A phenylalanine on a helix of the flagellar biosynthesis repressor FlbT, from an unclassified Devosia, lies at the center of the site this nanobody is modelled against. The structures and binding effects described here may be believable, but all are computed and none is measured.

Target, possibly a single domain of the protein: MTLRITLKPREQIYIGSARVSVDSESQTRINIDGELPVVREKDYLAADKAITTARKLYLVLQRAYLNNDFDSLSDEYFRLVGMMISTQPAAHTYITAINGKLAEQKLYAALREARTLVQFDEGLVSSGEEAPQWEGF

Starting nanobody: QVQLQESGGGLVQAGGSLRLSCAASGTTVSDYPMGWYRQAPGKQREWVAGIFPDGSALYADFVKGRFTISRDNAKNTVFLQMNSLKPEDTAVYYCNRLDGREGPSESPWGKGTQVTVSS

This is the structural model for those sequences.
């Protein structure tokens, strides 16, 4: 499978454990052949920016996706879900969506659902509304 | 006063089945994520399966459809149905409540139930 990506000038992209940066002042198009996980710069959450429970949930799923290994992170995920439900019961809907994707072993889709949870937790979307365009962490 | 009591373990031939139970008191099994774990001698404890408040379930990759986690809210009990058992499944099995209400510190572990699968 070939993934075709257009990168902005100076944009970084994460492929598995590798960080790739554009060394060009203009848009760059790349093709990625293979099945390695890919995260765009605006979707990448650095550990020092994961200060809320919702962001920590995103970070765990990001790591699970990039390493293709949810099992090793399952304890942390369950703990954070418990904390999220305890402190923000309205997050239940978003947690259900994330778990649905995890049950299908669709880690990238689960990470995308976790982005919506972060947007909800940070007041960027109300329950039942479509999220605004994501601009990054 | 949270107490978790595992039961249902035993000795079984490879290919056989066992059903584990986790009876809870002092907590409601549907309020928090609940999980099954196992620990073989000389190995680290590892996650087996989890069930969430909404009833959805997740499983470790090694389960490969052989185990099913469930719960009976009226009995305040979580179950692990284990089919097609292998010698590699030999371990003490524990249930635990996984939440952050009292911080990330340990939720109470039960005493566990021994599962032994002979070849």
């Amino acid at each position: 499978m070939t993934l075709r990506i257009t990168l902005k000038p100076r944009e970084q992209i994460y492929i598995g454990s590798a960080r790739v940066s554009v060394d060009s002042e203009s848009q760059t198009r790349i093709n990625i052949d293979g099945e390695l996980p890919v995260v765009r710069e605006k979707d990448y959450l650095a550990a020092d920016k994961a200060i809320t429970t919702a962001r920590k949930l995103y970070l765990v799923l990001q790591r699970a996706y990039l390493n293709n290994d949810f099992d090793s992170l399952s304890d942390e995920y369950f703990r954070l879900v418990g904390m999220m439900i305890s402190t923000q019961p309205a997050a239940h809907t978003y947690i259900t969506a994330i778990n649905g994707k995890l049950a299908e072993q669709k880690l990238y889709a689960a990470l995308r659902e976790a982005r919506t949870l972060v947007q909800f937790d940070e007041g960027l979307v109300s329950s039942g509304e479509e999220a605004p365009q994501w601009e990054g962490f | 006063q949270v107490q978790l009591q595992e039961s249902g373990g035993g000795l079984v031939q490879a290919g056989g089945s066992l059903r584990l139970s986790c009876a809870a008191s002092g907590t409601t099994v549907s309020d928090y994520p609940m999980g099954w774990y196992r620990q073989a001698p000389g190995k680290q404890r590892e996650w087996v399966a989890g069930i969430f408040p909404d009833g959805s379930a997740l499983y470790a990759d090694f389960v490969k459809g052989r185990f099913t986690i469930s719960r009976d809210n009226a009995k305040n009990t979580v179950f692990l149905q284990m089919n097609s058992l292998k010698p590699e499944d030999t371990a003490v099995y524990y249930c635990n409540r996984l939440d952050g209400r009292e911080g990330p510190s340990e939720s109470p572990w039960g005493k566990g139930t021994q599962v032994t699968v002979s070849s």

Residues are numbered sequentially along each chain, not by an antibody scheme. The central phenylalanine is the target's Phe78, and at the start the binder surrounds it with Pro33, Trp47, Phe52 and Leu98. The binder's Leu58 lies against the target's Phe70, Leu102 and Ala103. Hydrogen bonds run from binder Tyr37 to target Asp75 and from binder Asp54 to target Thr96. Every mutation is in the binder, and each mutant is built on and compared with the incumbent, the best design so far.

## Mutant 1: P33I, L98K, S105E

Together, P33I, L98K and S105E score far above the starting design. In CDR1, Ile33 keeps the proline's contacts with target Phe78 and Val81 but not with Gly82. In CDR3, Lys98 rests on Phe78 as the leucine did and adds a salt bridge to target Asp75. Position 105 has no lasting contact either way. Elsewhere, binder Glu102 gains packing and a salt bridge with target Arg79, while binder Pro53 leaves target Ile85.

Lysine, with its hydrocarbon stem and charged tip, suits a spot between an aromatic ring and a carboxylate, but this mutant alone cannot assign credit. All three mutations carry forward in the new incumbent.

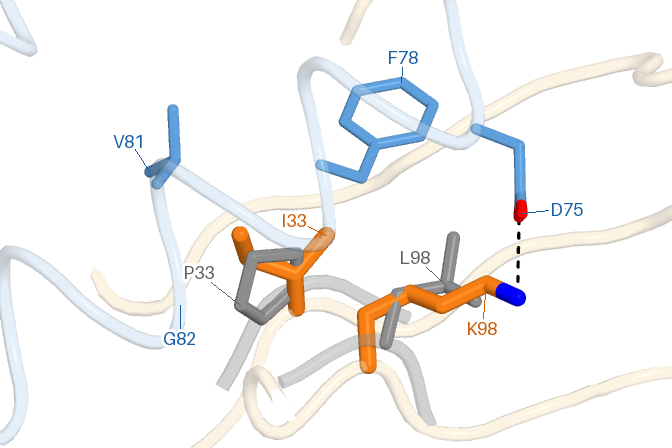
P33I and L98K beside target Asp75, Phe78, Val81 and Gly82, with old side chains in gray, new ones in orange and target residues in blue. In every panel, a dashed line is a polar contact in that particular model; the text follows the consensus of the predictions, so the two can differ.

## Mutant 2: G50L, A57F, L58F

The CDR2 combination G50L, A57F and L58F is strongly disfavored by the calculation. In the incumbent, Gly50 only grazes target Phe78, Ala57 grazes Ala103, and Leu58 nestles among Phe70, Phe78, Leu102 and Ala103. The mutant cannot be placed reliably. All three mutations add bulk, so crowding is plausible, though none can be singled out.

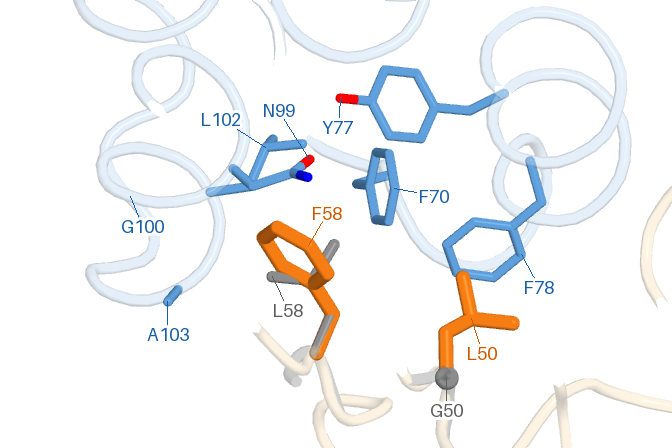
G50L and L58F overlaid on the incumbent's pose, near target Phe70, Phe78, Leu102 and Ala103.

## Mutant 3: I33L

I33L is predicted to be highly deleterious. Ile33 sits against target Phe78 and Val81, whereas with leucine the model settles on no dependable arrangement. The two side chains are isomers, so shape is the likely issue: isoleucine branches beside the backbone, and leucine carries its bulk farther out.

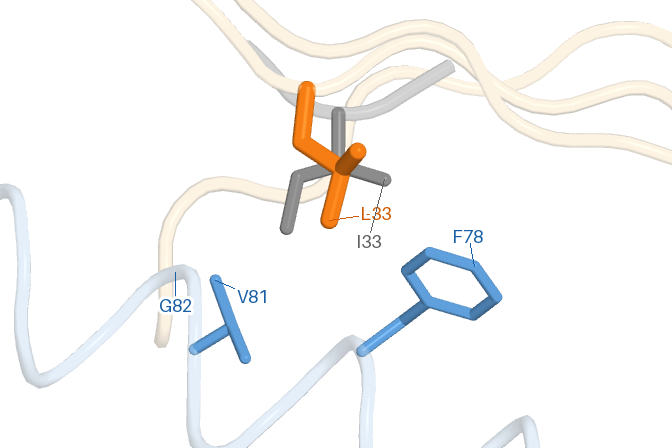
I33L with target Phe78, Val81 and Gly82.

## Mutant 4: G100R

With G100R, the nanobody is much less likely to bind, by the model. Binder Gly100 in CDR3 skims target Arg79 and Met83, and the mutant's position is uncertain. Arginine could bring unwanted positive charge near Arg79, or the loop may need glycine's small size and flexibility.

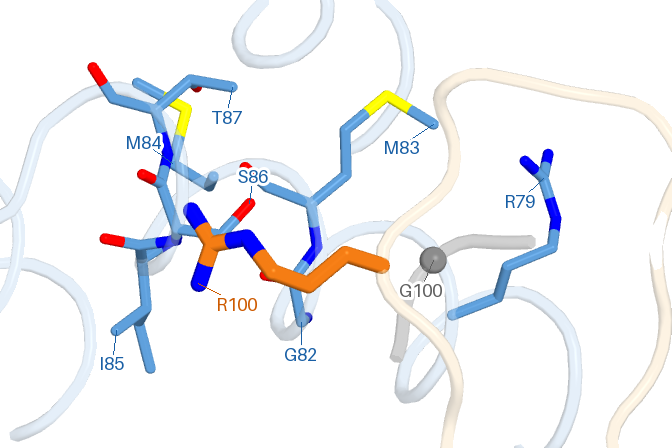
G100R overlaid on the incumbent's pose, near target Arg79, Gly82, Met83 and Ser86.

## Mutant 5: D54Q

D54Q scores far below the incumbent. Asp54 in CDR2 hydrogen-bonds to target Thr96, and the glutamine version yields no trustworthy complex. Glutamine can also form hydrogen bonds, but it is longer and uncharged, which suggests that the short carboxylate fits this spot better.

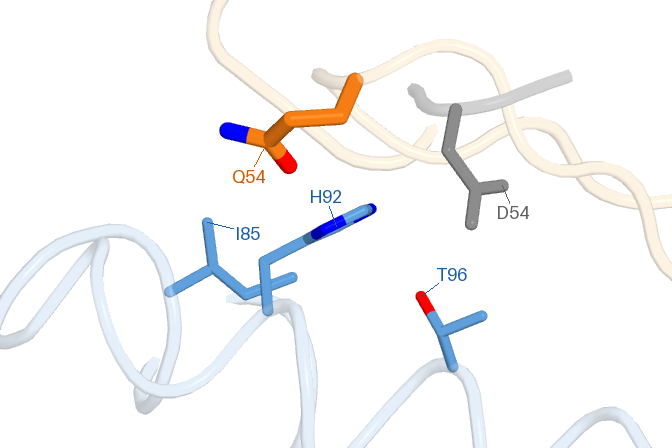
D54Q with target Ile85, His92 and Thr96.

## Mutant 6: Y59W

The calculation heavily disfavors Y59W. Tyrosine and tryptophan at this CDR2 position both make only glancing contact with target Asp71, so the contacts do not explain the drop.

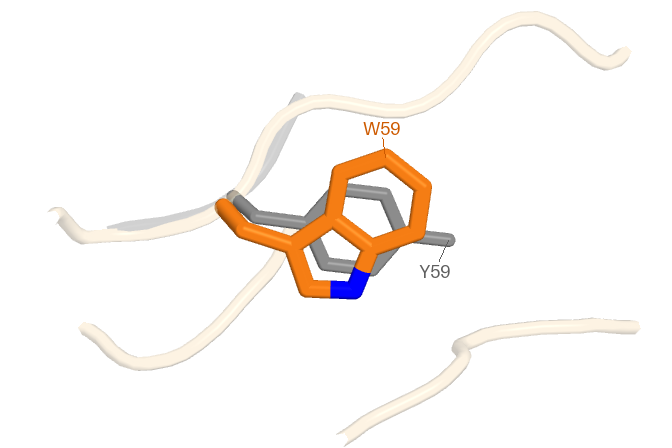
Y59W, with no target residue close enough to be drawn.

## Mutant 7: F52T

F52T is predicted to be severely deleterious. Phe52 in CDR2 lies against target Phe78, Val81 and Asn99, and with threonine the binding mode is unresolved. A short, partly polar side chain probably cannot cover the largely hydrophobic surface that the ring does.

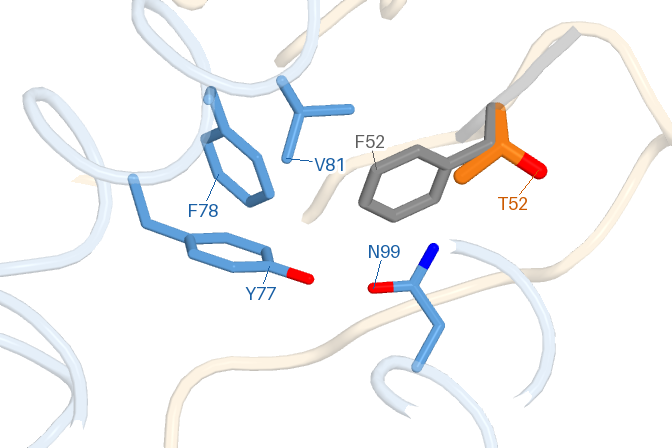
F52T overlaid on the incumbent's pose, among target Tyr77, Phe78, Val81 and Asn99.

## Mutant 8: F52N, G100A, R101L

F52N, G100A and R101L together fall far below the incumbent's score. Phe52 had the substantial contacts, with target Phe78, Val81 and Asn99. Binder Gly100 merely brushed target Arg79 and Met83, and binder Arg101 brushed Arg79. No reliable complex emerges. Losing the ring could be enough, given F52T, but the CDR3 mutations may contribute.

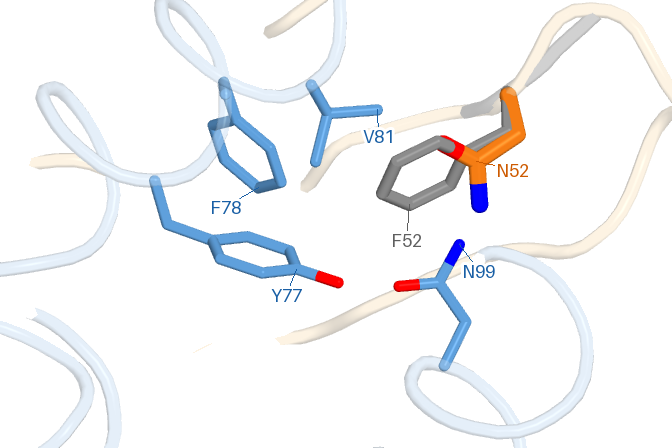
F52N overlaid on the incumbent's pose, among target Tyr77, Phe78, Val81 and Asn99.

## Mutant 9: S56R

By the model, S56R makes binding far less likely. Ser56 in CDR2 is in faint contact with target Asn99, and the mutant finds no convincing placement. There may be too little room for a long, charged side chain against this helix, although so light a contact is thin evidence.

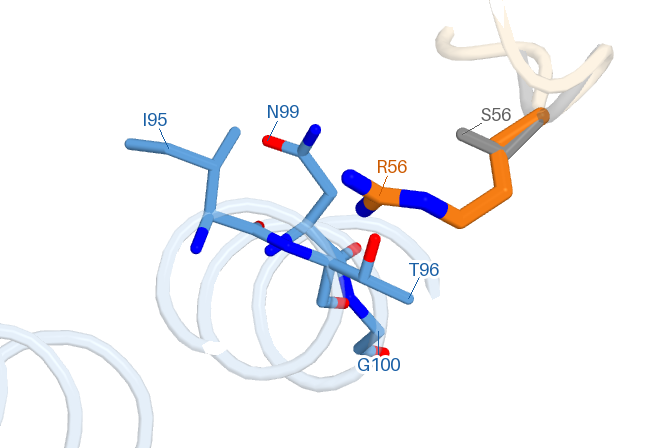
S56R overlaid on the incumbent's pose, near target Ile95, Thr96, Asn99 and Gly100.

## Mutant 10: A57M

A57M scores above the incumbent. Methionine, like the alanine before it, scarcely reaches target Ala103, so the contacts leave the gain unexplained. An effect on the shape of CDR2 is conceivable. This mutant becomes the incumbent, and Met57 carries forward.

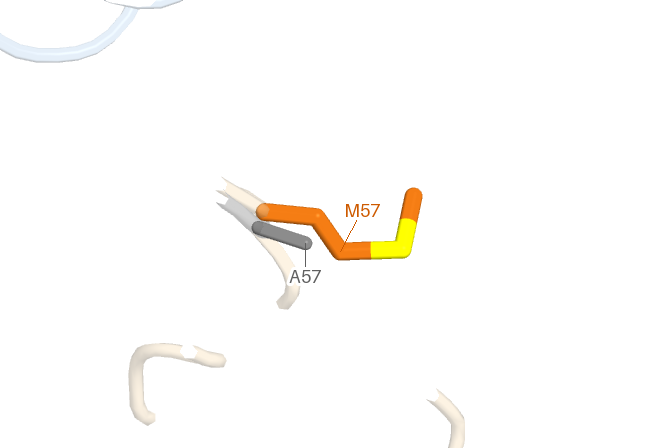
A57M, with no target residue close enough to be drawn.

## Mutant 11: I33W, D99Q, G100W

The set I33W, D99Q and G100W is predicted to be very deleterious. Beforehand, Ile33 meets target Phe78 and Val81, binder Asp99 grazes Gly82, and binder Gly100 grazes Arg79, Gly82 and Met83. Afterward the model cannot position the nanobody with confidence. Two tryptophans may overfill the space along this helix, but the mutations' separate effects are unknown.

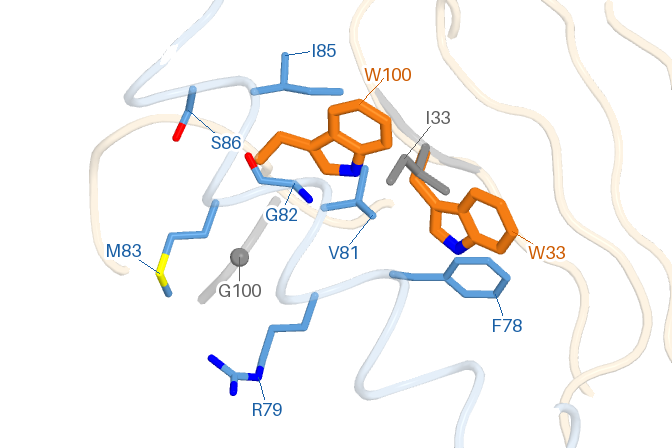
I33W and G100W overlaid on the incumbent's pose, near target Phe78, Arg79, Val81, Gly82 and Met83.

## Mutant 12: L58F

On its own, L58F is strongly disfavored by the calculation. Leu58 fits against target Phe70, Leu102 and Ala103, while phenylalanine leaves the complex ill-defined. Both are hydrophobic, so the larger, rigid ring probably does not fit. This mutation could account for mutant 2, though that does not clear G50L or A57F.

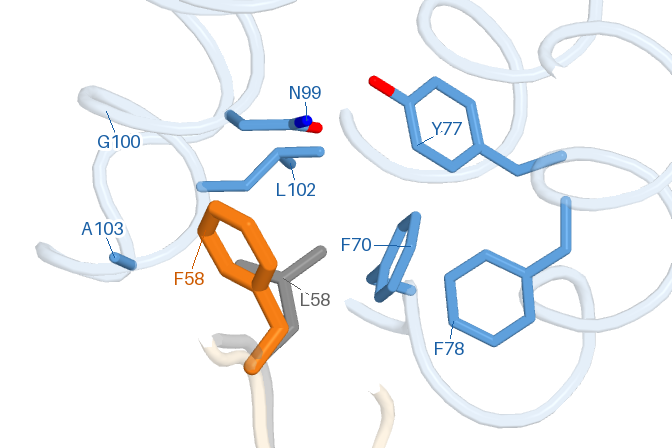
L58F overlaid on the incumbent's pose, near target Phe70, Phe78, Leu102 and Ala103.

## Mutant 13: F52D

F52D leaves the nanobody far less likely to bind, by the model. The incumbent's ring contacts target Tyr77, Phe78, Val81 and Asn99, and no dependable placement survives its replacement. Aspartate presumably gives up that packing while also putting a charge against a mostly nonpolar patch.

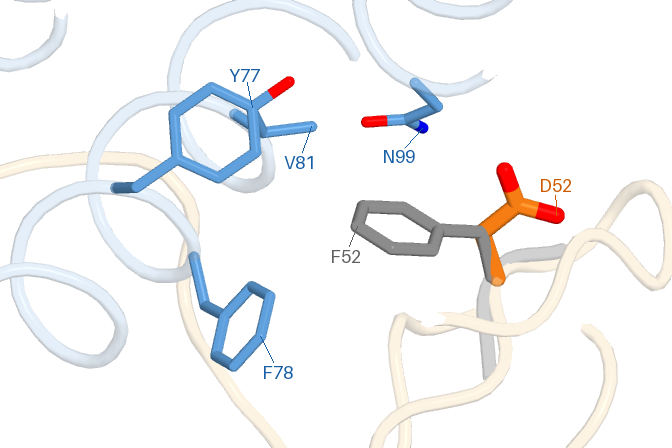
F52D overlaid on the incumbent's pose, among target Tyr77, Phe78, Val81 and Asn99.

## Mutant 14: K98L

Restoring the original leucine with K98L scores far below the incumbent. Leucine still touches target Phe78 but cannot form the salt bridge to Asp75. The nanobody shifts on the target, and binder Glu102 stops packing against target Arg79. This reversion isolates one mutation from mutant 1 and suggests that lysine's charge supplied an important part of that gain.

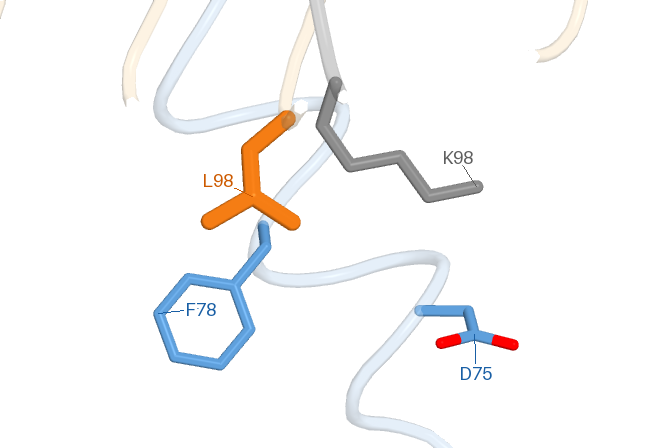
K98L with target Asp75 and Phe78.

## Mutant 15: D99H

D99H is predicted to be beneficial. Binder Asp99 only skimmed target Gly82, whereas histidine lies against Met83, and binder Ser56 now packs against target Asn99. Binder Asp61 loses a like-charge encounter with target Asp71 but also a hydrogen bond to Gln105, and binder Glu102 loses its packing with target Arg79.

A ring is a reasonable partner for methionine, and the eased repulsion may help too, though these effects cannot be separated. His99 carries forward in the new incumbent.

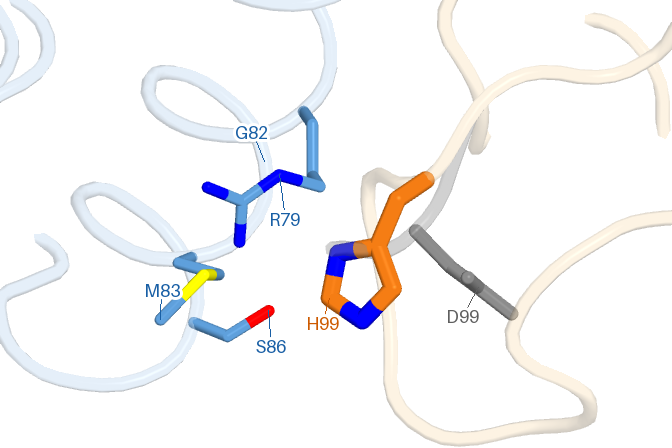
D99H with target Arg79, Gly82, Met83 and Ser86.

## Mutant 16: K98S

K98S is disfavored by the calculation, and by a wide margin. Lys98 bridges to target Asp75 while resting on Phe78, and the serine mutant has no well-defined complex. Serine offers neither the charge nor the reach. Since leucine also scored far lower while keeping the Phe78 contact, the salt bridge seems to be the common loss.

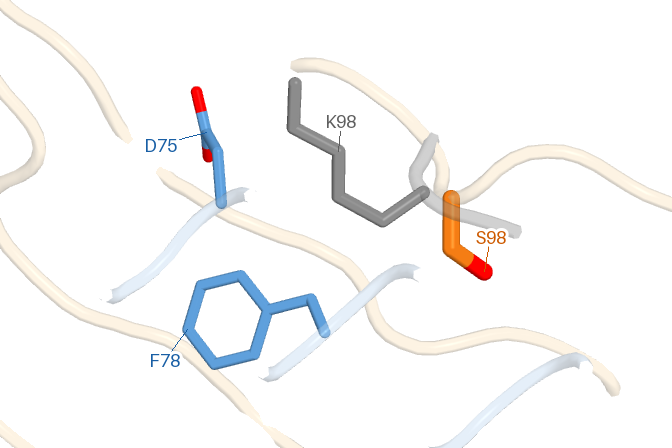
K98S overlaid on the incumbent's pose, beside target Asp75 and Phe78.

## Mutant 17: F52A

F52A scores far below the incumbent. Alanine removes the ring that meets target Tyr77, Phe78, Val81 and Asn99, and the model can no longer seat the binder reliably. Because alanine adds no polarity, the missing ring itself probably explains the results with threonine, asparagine and aspartate as well.

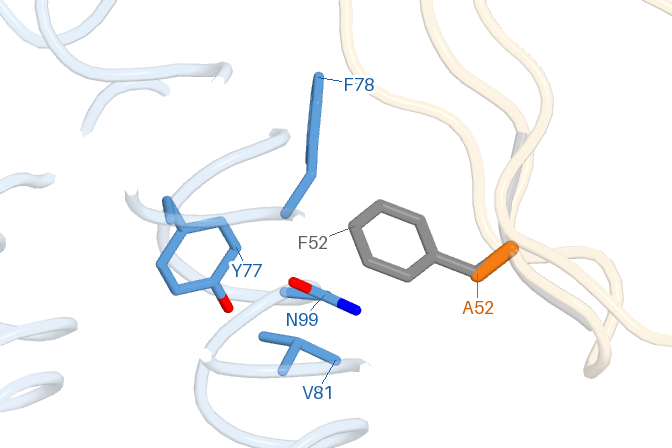
F52A overlaid on the incumbent's pose, among target Tyr77, Phe78, Val81 and Asn99.

## What the target wants

The best design overall is mutant 15, carrying P33I, A57M, L98K, D99H and S105E. It scores far above the start, and its interface is predicted with confidence.

Final nanobody: QVQLQESGGGLVQAGGSLRLSCAASGTTVSDYIMGWYRQAPGKQREWVAGIFPDGSMLYADFVKGRFTISRDNAKNTVFLQMNSLKPEDTAVYYCNRKHGREGPEESPWGKGTQVTVSS

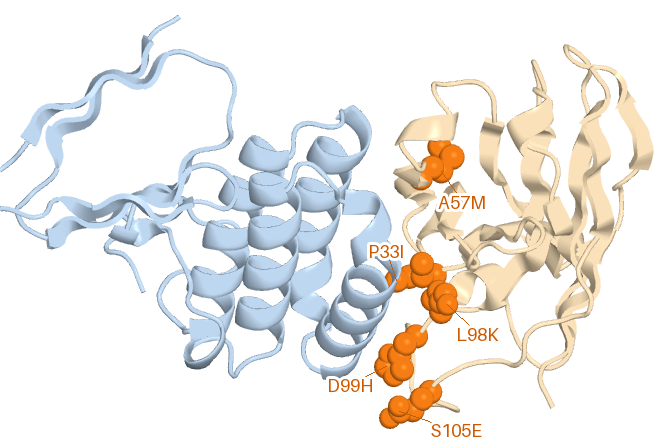
The whole final complex, with the target in pale blue, the binder in pale orange and side chains that differ from the start as orange spheres.

The predictions favor a closely fitted hydrophobic surround for target Phe78 and its neighbors. On the binder, that means an aromatic ring at 52, isoleucine over leucine at 33, and leucine over phenylalanine at 58. Framework Trp47 also covers this patch, and Tyr37 and the backbone of Asp61 hydrogen-bond to target Asp75 and Asp71, but these three were never varied.

Around that core, the calculation prefers binder Lys98, which reaches across target Phe78 to pair with Asp75, and binder Asp54, which hydrogen-bonds to target Thr96. It also favors binder His99 against target Met83 and, for reasons the contacts do not show, Met57.

By the model, the changes to avoid are shrinking Phe52, removing the charge of Lys98, and putting arginine in place of the binder's small Ser56 or Gly100. Even conservative swaps such as I33L, L58F and Y59W are predicted to be costly, so similar chemistry is a poor guide here without a matching shape.